# Mutating a nanobody against a C2H2-type domain-containing protein

The target is a C2H2-type domain-containing protein, possibly just one domain of it: MEGMTHKLRAEYGPQGPAGGVRSWHVVRDEDPATALCGRTMPDDAETRPEQEWGTGLRCCQQCGSLYMHETPHMQGSHPYS

The starting nanobody, numbered sequentially along the chain: QVQLQESGGGLVQAGDSLRLSCAASGRTSSIFAMGWFRQAPGKEREFVAGIFWGDGSTHYADFVKGRFTISRDNVKNTVYLQMNSLKPEDTAVYYCAALLLYYEGGRYKRERYWGQGTQVTVSS

The predicted pose of the binder on its target:
């Protein structure tokens, strides 16, 4: 049984990507179009690996709390389920 | 590989404060985040608050509404939860959790470790 995996995806402001990332959101790998908070992510939104969370990126508060709620509960062995 | 020890729980009255502590030991170099969950009898375990180890950013469940504050001492690998304005609804076993994220064997691995829990009981 494998655990759920996540990515970060960009929300842009009115200036689009040229204006930089307004906020980062968490998506599940199985549904990258919809952030955990419910926001629809554009198909071309920049994607980053989840380990970049907490390295200074400005992240959606709701996504962060939902991510921490739903991450797998396994320990010790390979990180699955 | 990571052991978590909670402390600070107890029986208090509505309106009181408590401060929970959780010290991590063992292979702590891969800690990505630490935080608190809670579980009342007959309910699912729910997220309370978390802190990312890299930049110290914090996240809270909506029900916290500013009443709880998470903080850390990253030298001691210890996370704290200051709980103010406690309500009977906050009665639960509070679990410390550490989320580890590391690269090994050609892939990223995620592990979550739990403490044994500390009981918080808030009487009206």
């Amino acid at each position: 049984m494998e655990g759920m995996t996540h990515k970060l995806r960009a929300e842009y402001g009115p200036q689009g990507p040229a204006g930089g990332v307004r906020s980062w959101h968490v998506v599940r790998d199985e549904d990258p179009a919809t952030a955990l908070c419910g926001r629809t992510m554009p198909d071309d939104a920049e994607t980053r690996p989840e380990q970049e969370w907490g390295t200074g990126l400005r992240c959606c508060q709701q996504c962060g709390s939902l991510y921490m709620h739903e991450t797998p509960h396994m320990q010790g062995s390979h990180p699955y389920s | 590989q990571v052991q978590l020890q909670e402390s600070g729980g107890g029986l208090v009255q509505a309106g009181d404060s408590l401060r929970l502590s959780c010290a991590a030991s063992g292979r702590t170099s891969s800690i990505f985040a630490m935080g608190w969950f809670r579980q009342a009898p007959g309910k699912e375990r729910e997220f309370v608050a978390g802190i990312f180890w890299g930049d110290g950013s914090t996240h809270y469940a909506d029900f916290v509404k500013g009443r709880f504050t998470i903080s850390r001492d990253n030298v001691k690998n210890t996370v704290y939860l200051q709980m103010n304005s406690l309500k009977p609804e906050d009665t639960a076993v509070y679990y410390c959790a550490a989320l580890l994220l590391y690269y090994e064997g050609g892939r990223y691995k995620r592990e979550r470790y739990w403490g044994q829990g500390t009981q918080v009981t808030v009487s009206s």

Every structure and every effect on binding described here comes from computation, not from experiment.

## 1. Y113W

For the Y113W mutant, binding to the target is predicted to stay about the same. The mutation enlarges an aromatic side chain in the nanobody's CDR3 loop. Neither version can be placed reliably on the target, so there are no contacts to compare, and the starting design remains the parent.

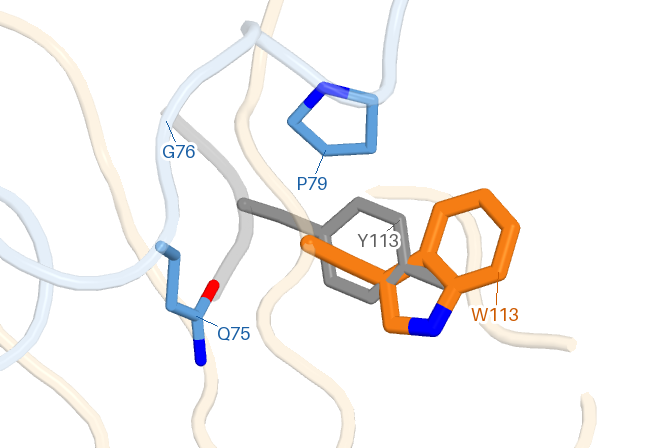
Y113W near target Q75, G76 and P79, with the old side chain gray, the new one orange and target residues blue. The close-ups each come from a single predicted structure, whose polar contacts are dashed; only those that persist from model to model count as bonds in the text.

## 2. H59Y

The H59Y mutant's modelled engagement with the target intensifies. The nanobody now has a well-defined placement, in which this CDR2 tyrosine hydrogen-bonds to target W53 and lies against W53, C59, Q61 and G64. A larger ring with a polar tip plausibly suits this partly aromatic, partly polar patch. This mutant becomes the parent.

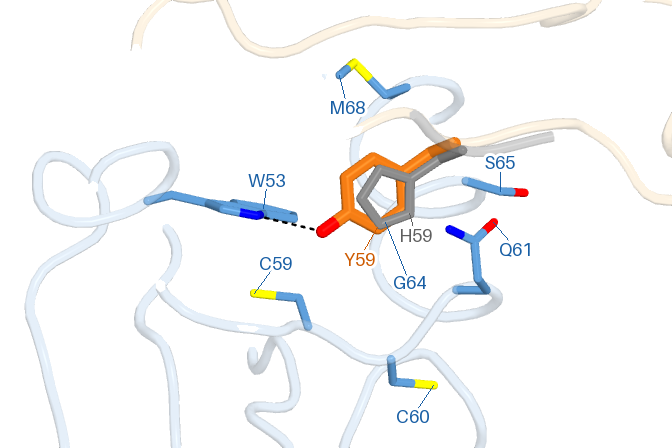
H59Y among target W53, C59, Q61 and G64.

## 3. L101E

The expected effect of L101E is that binding gets weaker. In the parent, this CDR3 leucine rests against target Q51; with glutamate, the nanobody's position becomes uncertain. A carboxylate is costly to shield from water, which may make it a poor substitute at a packing contact. Leucine stays.

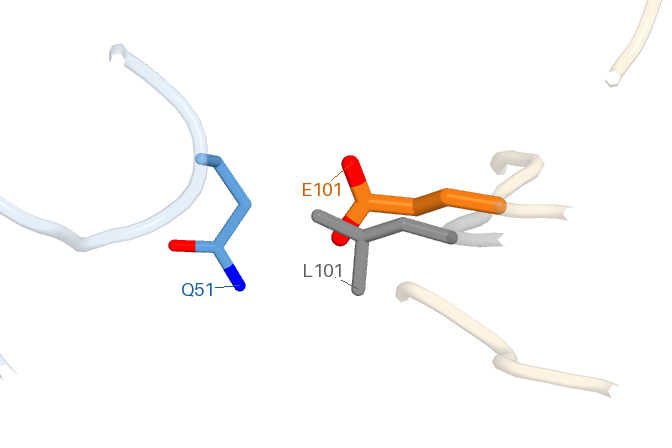
L101E beside target Q51.

## 4. G54A

With G54A, computed binding persists essentially unchanged. Glycine and alanine at this CDR2 position both only graze the target's own G54, so the added methyl group has little to do. Binder Y60 gains a hydrogen bond from its backbone to target Q61, without evident benefit, and the parent is retained.

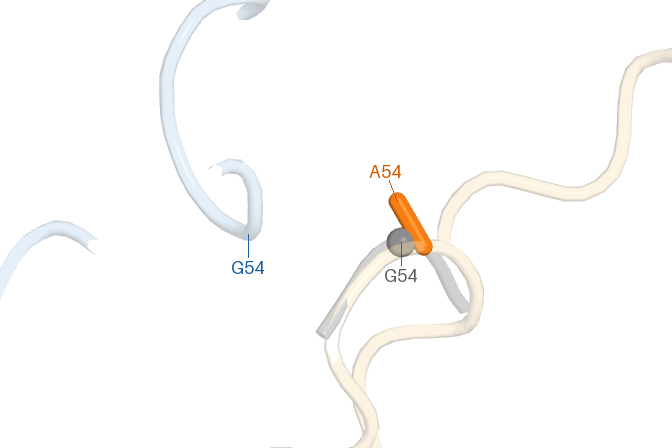
The binder's G54A beside target G54.

## 5. F32V

The F32V mutant's predicted engagement fades sharply. The parent's CDR1 phenylalanine nestles among target E50, Q51, W53 and Y67, whereas the valine mutant has no reliable placement. Valine is also hydrophobic, but it is short and branches close to the backbone, so it probably cannot span this site. The mutation is dropped.

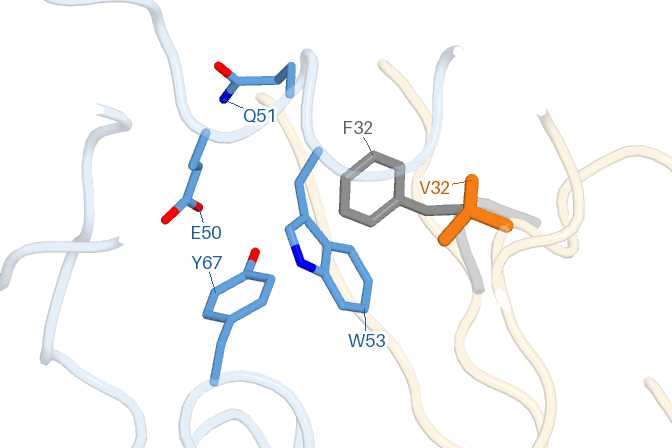
F32V among target E50, Q51, W53 and Y67.

## 6. F32K

F32K is expected to make binding neither stronger nor weaker. Lysine replaces the ring's packing with hydrogen bonds to the backbone of target Q51 and W53. Meanwhile, binder A33 loses contact with target M68, and binder F52 and L99 with target Y67. The new polar bonds appear to offset these losses, so an aromatic ring is not the only option here. The parent keeps F32.

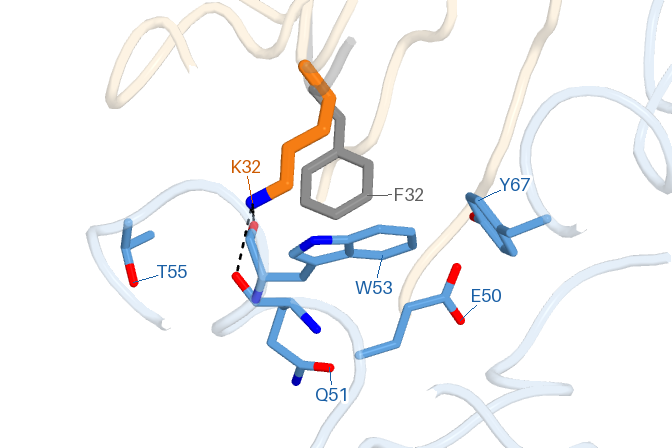
F32K near target E50, Q51, W53, T55 and Y67.

## 7. F32P

For the F32P mutant, modelled binding deteriorates. No trustworthy arrangement of the complex emerges. Proline lacks the reach to cover target E50, Q51, W53 and Y67 as phenylalanine does, and it may also constrain the CDR1 backbone. It is not kept.

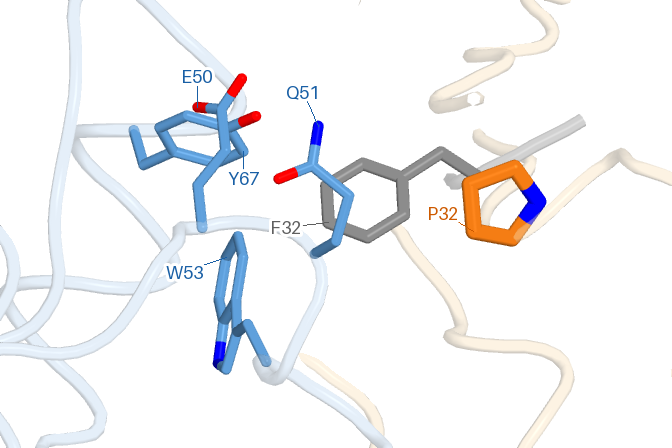
F32P with target E50, Q51, W53 and Y67.

## 8. F32N

The F32N mutant's engagement is predicted to fade. Again the nanobody's placement is unresolved, and F32 stays. Asparagine can donate hydrogen bonds, as lysine does, but is much shorter. Taken together, the substitutions suggest that length matters: phenylalanine and lysine reach the target, while valine, proline and asparagine may fall short.

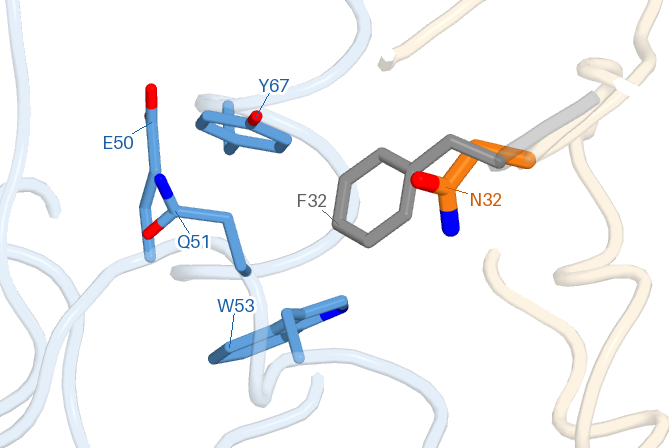
F32N facing target E50, Q51, W53 and Y67.

## 9. R112V

The computed effect of R112V is that binding gets stronger. The CDR3 arginine hydrogen-bonds to the backbone of target M68 and T71 and lies along T71, P72 and H73. Valine instead sits against target P72 and Q75, with its backbone hydrogen-bonded to Q75, and the backbone of binder Y60 gains a bond to target S65.

A compact nonpolar group may fit beside the target's proline at less cost than a flexible, charged one. R112V is carried forward.

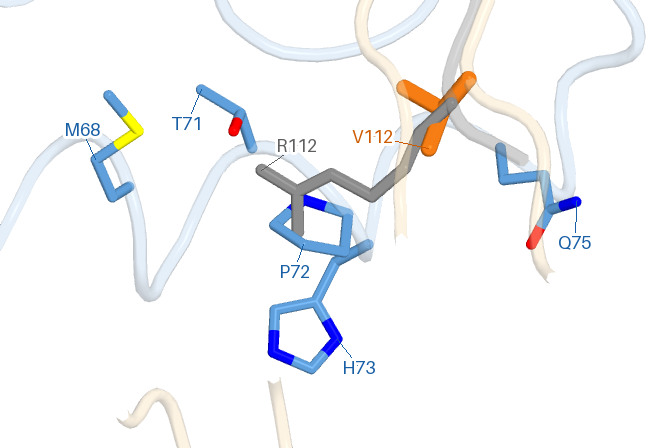
R112V near target M68, T71, P72, H73 and Q75.

## 10. G50T

With G50T, predicted binding deteriorates. The CDR2 glycine hardly reaches target M68; threonine presses on it, and the nanobody shifts. Binder F37 trades target P72 for M68, binder R45 meets target Y80, and binder R110 settles against target Y67. Binder F52, however, loses target G54 and M68. The added bulk seems to displace a better arrangement, so glycine stays.

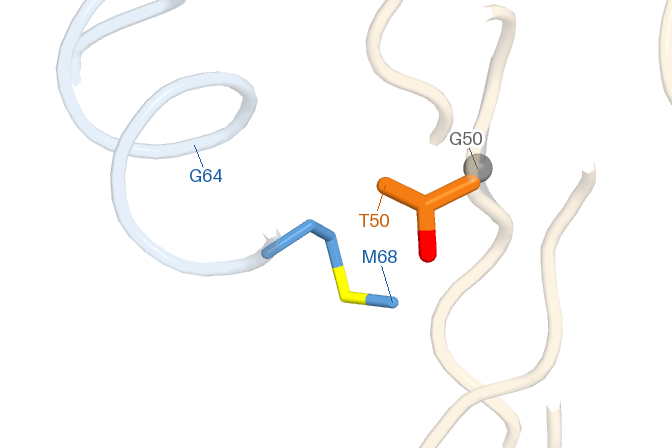
G50T beside target G64 and M68.

## 11. D55E

The D55E mutant's modelled engagement fades. This CDR2 aspartate makes a backbone-to-backbone hydrogen bond with target G54 and also bonds to the backbone of target G56. Glutamate still touches both glycines but makes neither bond. Since the charge is the same, the extra methylene probably spoils the geometry against this target loop. D55 is retained.

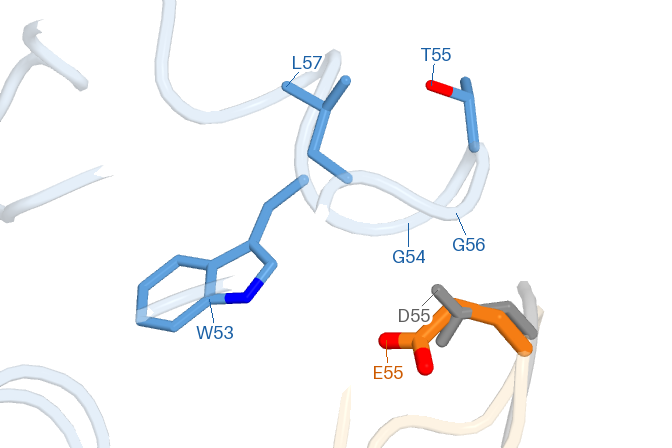
D55E along target G54, T55 and G56.

## 12. R110H

R110H leaves expected binding about where it was. The CDR3 arginine forms a salt bridge with target E50 and a hydrogen bond to target Y67. Histidine hydrogen-bonds to target E50 and to the backbone of target G3, against which it also rests, while binder L99 picks up target T71. The exchange looks roughly even, and the parent is unchanged.

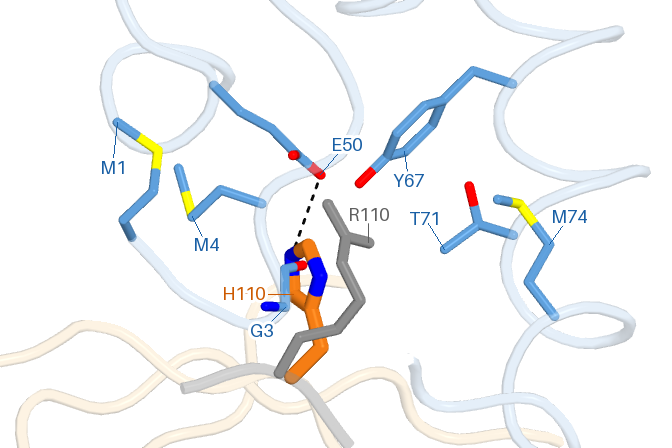
R110H near target G3, E50, Y67 and T71.

## 13. Y59H

For the Y59H mutant, computed binding deteriorates. The restored histidine hydrogen-bonds to the backbone of target Q61 and touches Q61, G64, S65 and M68, but it lacks both of tyrosine's interactions with target W53, the packing and the hydrogen bond. That points to W53 as an important partner, and tyrosine stays.

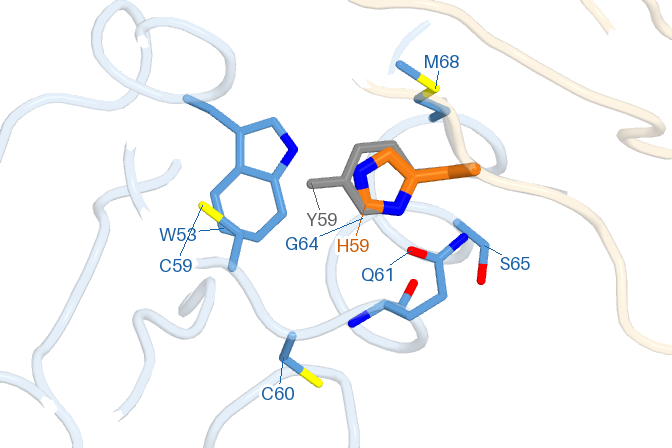
Y59H among target W53, Q61, G64, S65 and M68.

## 14. Y108K

The Y108K mutant's engagement is predicted to remain steady. In CDR3, tyrosine's contact with target Q51 gives way to a salt bridge between lysine and target E50. Pairing charges means partly stripping them of water, which may explain why the swap brings no net gain. The parent keeps Y108.

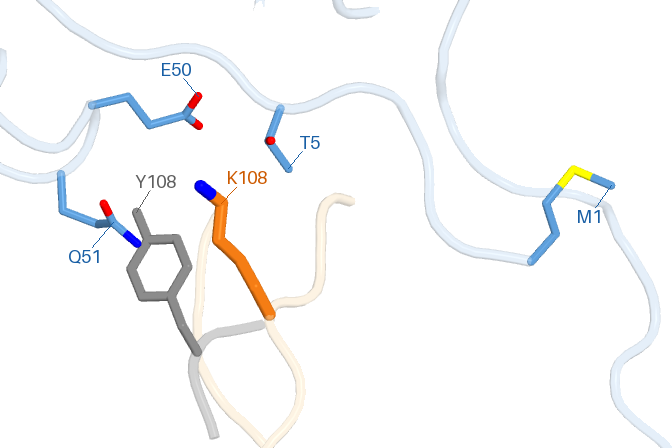
Y108K near target E50 and Q51.

## 15. A33F

The modelled effect of A33F is that binding gets stronger. Alanine in CDR1 only brushes target M68, whereas phenylalanine lies against target Y67, M68 and P72. Binder L99 moves from target Y67 to T71, and binder Y60 loses its backbone bond to target S65. Covering this hydrophobic, helical surface apparently outweighs the lost bond. The mutant becomes the parent.

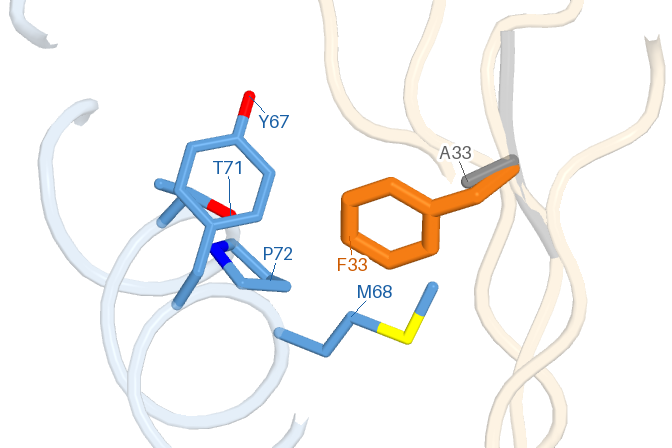
A33F facing target Y67, M68, T71 and P72.

## 16. F52M

With F52M, predicted binding improves. The CDR2 phenylalanine contacts target W53, G54, Y67 and M68, and methionine keeps all but Y67, so the contacts alone do not explain the gain. Perhaps a flexible hydrophobic chain fits more easily now that binder F33 also occupies this surface. F52M is carried forward.

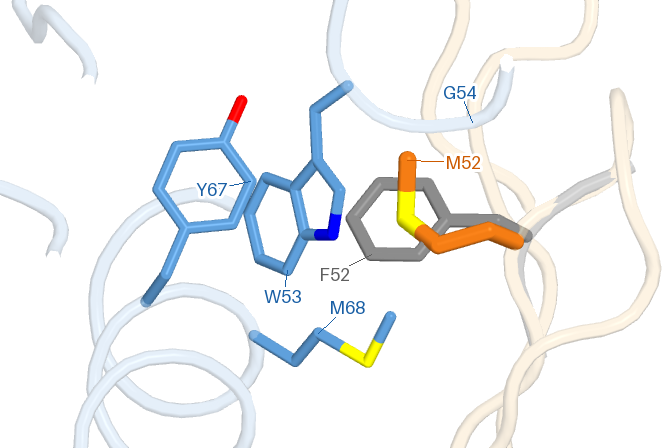
F52M among target W53, G54, Y67 and M68.

## 17. Y59M

The Y59M mutant's computed engagement falls steeply. Methionine still touches target W53 and G64, but gives up the hydrogen bond to W53 and the contacts with C59, Q61, S65 and M68. Binder D55 also stops packing against target G56, and binder R110 loses its hydrogen bond to target T5. Since histidine also does worse, the site seems to favor tyrosine's combination of a broad ring and a hydroxyl. Y59 stays.

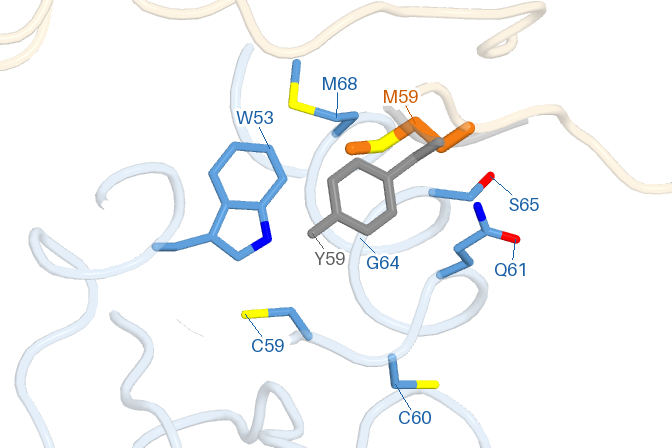
Y59M with target W53, C59, Q61, G64, S65 and M68.

## 18. R110V

The expected effect of R110V is weaker binding. In the current parent, arginine lies against target G3 and T5 and hydrogen-bonds to T5. Valine keeps only G3, and binder Y108 loses its backbone-to-backbone bond with that glycine. Histidine's tolerance in an earlier parent suggests that hydrogen bonding matters more here than arginine itself. The mutation is dropped.

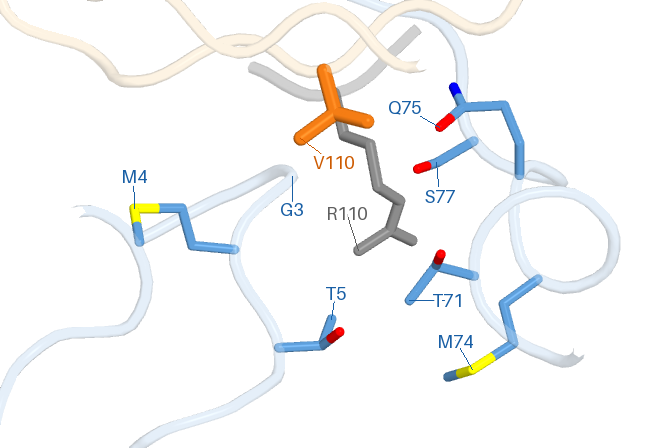
R110V near target G3, M4 and T5.

## 19. F33V

For the F33V mutant, modelled binding deteriorates. Valine retains target M68 but loses Y67 and P72. Binder L99 returns from target T71 to Y67, binder R110 gains a hydrogen bond to that tyrosine, and binder Y59 loses target S65. Like alanine, valine appears too small to cover the patch, so F33 stays.

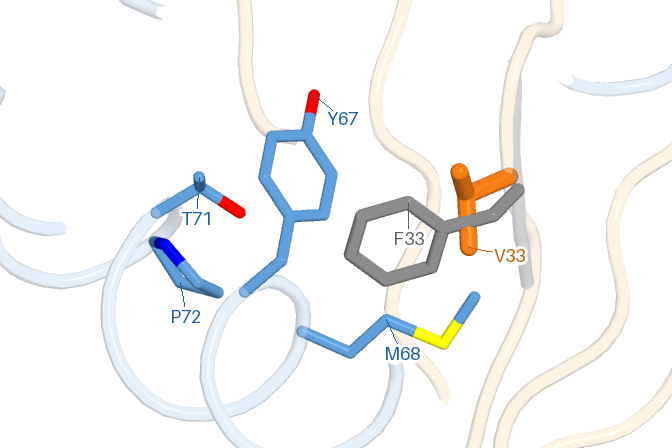
F33V beside target Y67, M68, T71 and P72.

## The final design and what the target favors

The best design carries A33F+F52M+H59Y+R112V. It is predicted to bind far better than the starting nanobody, through a confidently modelled interface.

Its sequence: QVQLQESGGGLVQAGDSLRLSCAASGRTSSIFFMGWFRQAPGKEREFVAGIMWGDGSTYYADFVKGRFTISRDNVKNTVYLQMNSLKPEDTAVYYCAALLLYYEGGRYKREVYWGQGTQVTVSS

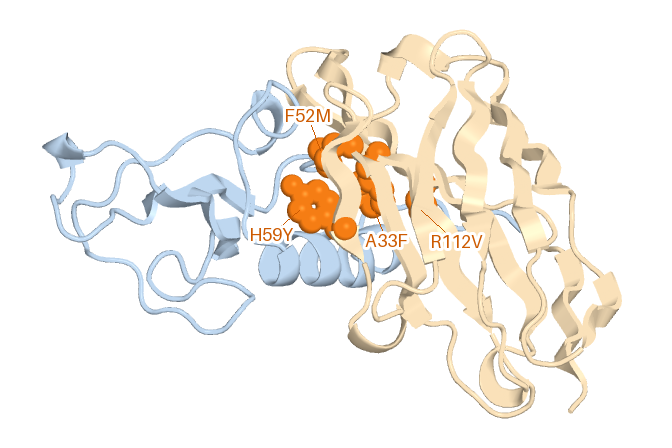
The final complex, with the target pale blue, the binder pale orange and the side chains that differ from the start as orange spheres.

The predictions favor a binder that covers target W53 and the helical surface from Q61 to P72. That calls for tyrosine at binder position 59, packing against and hydrogen-bonding to target W53, a large ring at 33, and methionine over phenylalanine at 52. Position 32 appears to need reach, supplied by phenylalanine or lysine.

Around this center, they favor aspartate at 55 to bond with the target's loop backbone, leucine at 101, a hydrogen-bonding side chain at 110 and compact valine at 112. Binder framework residues also take part, although none is tested by mutation: F37 and F47 meet target H69, and W114 lies against target P72, H73 and P79.

The changes to avoid, by these predictions, are short side chains at 32 or 33, histidine or methionine at 59, threonine's added bulk at 50, glutamate at 55 or 101, and valine at 110. A new contact is best judged together with the contacts it displaces.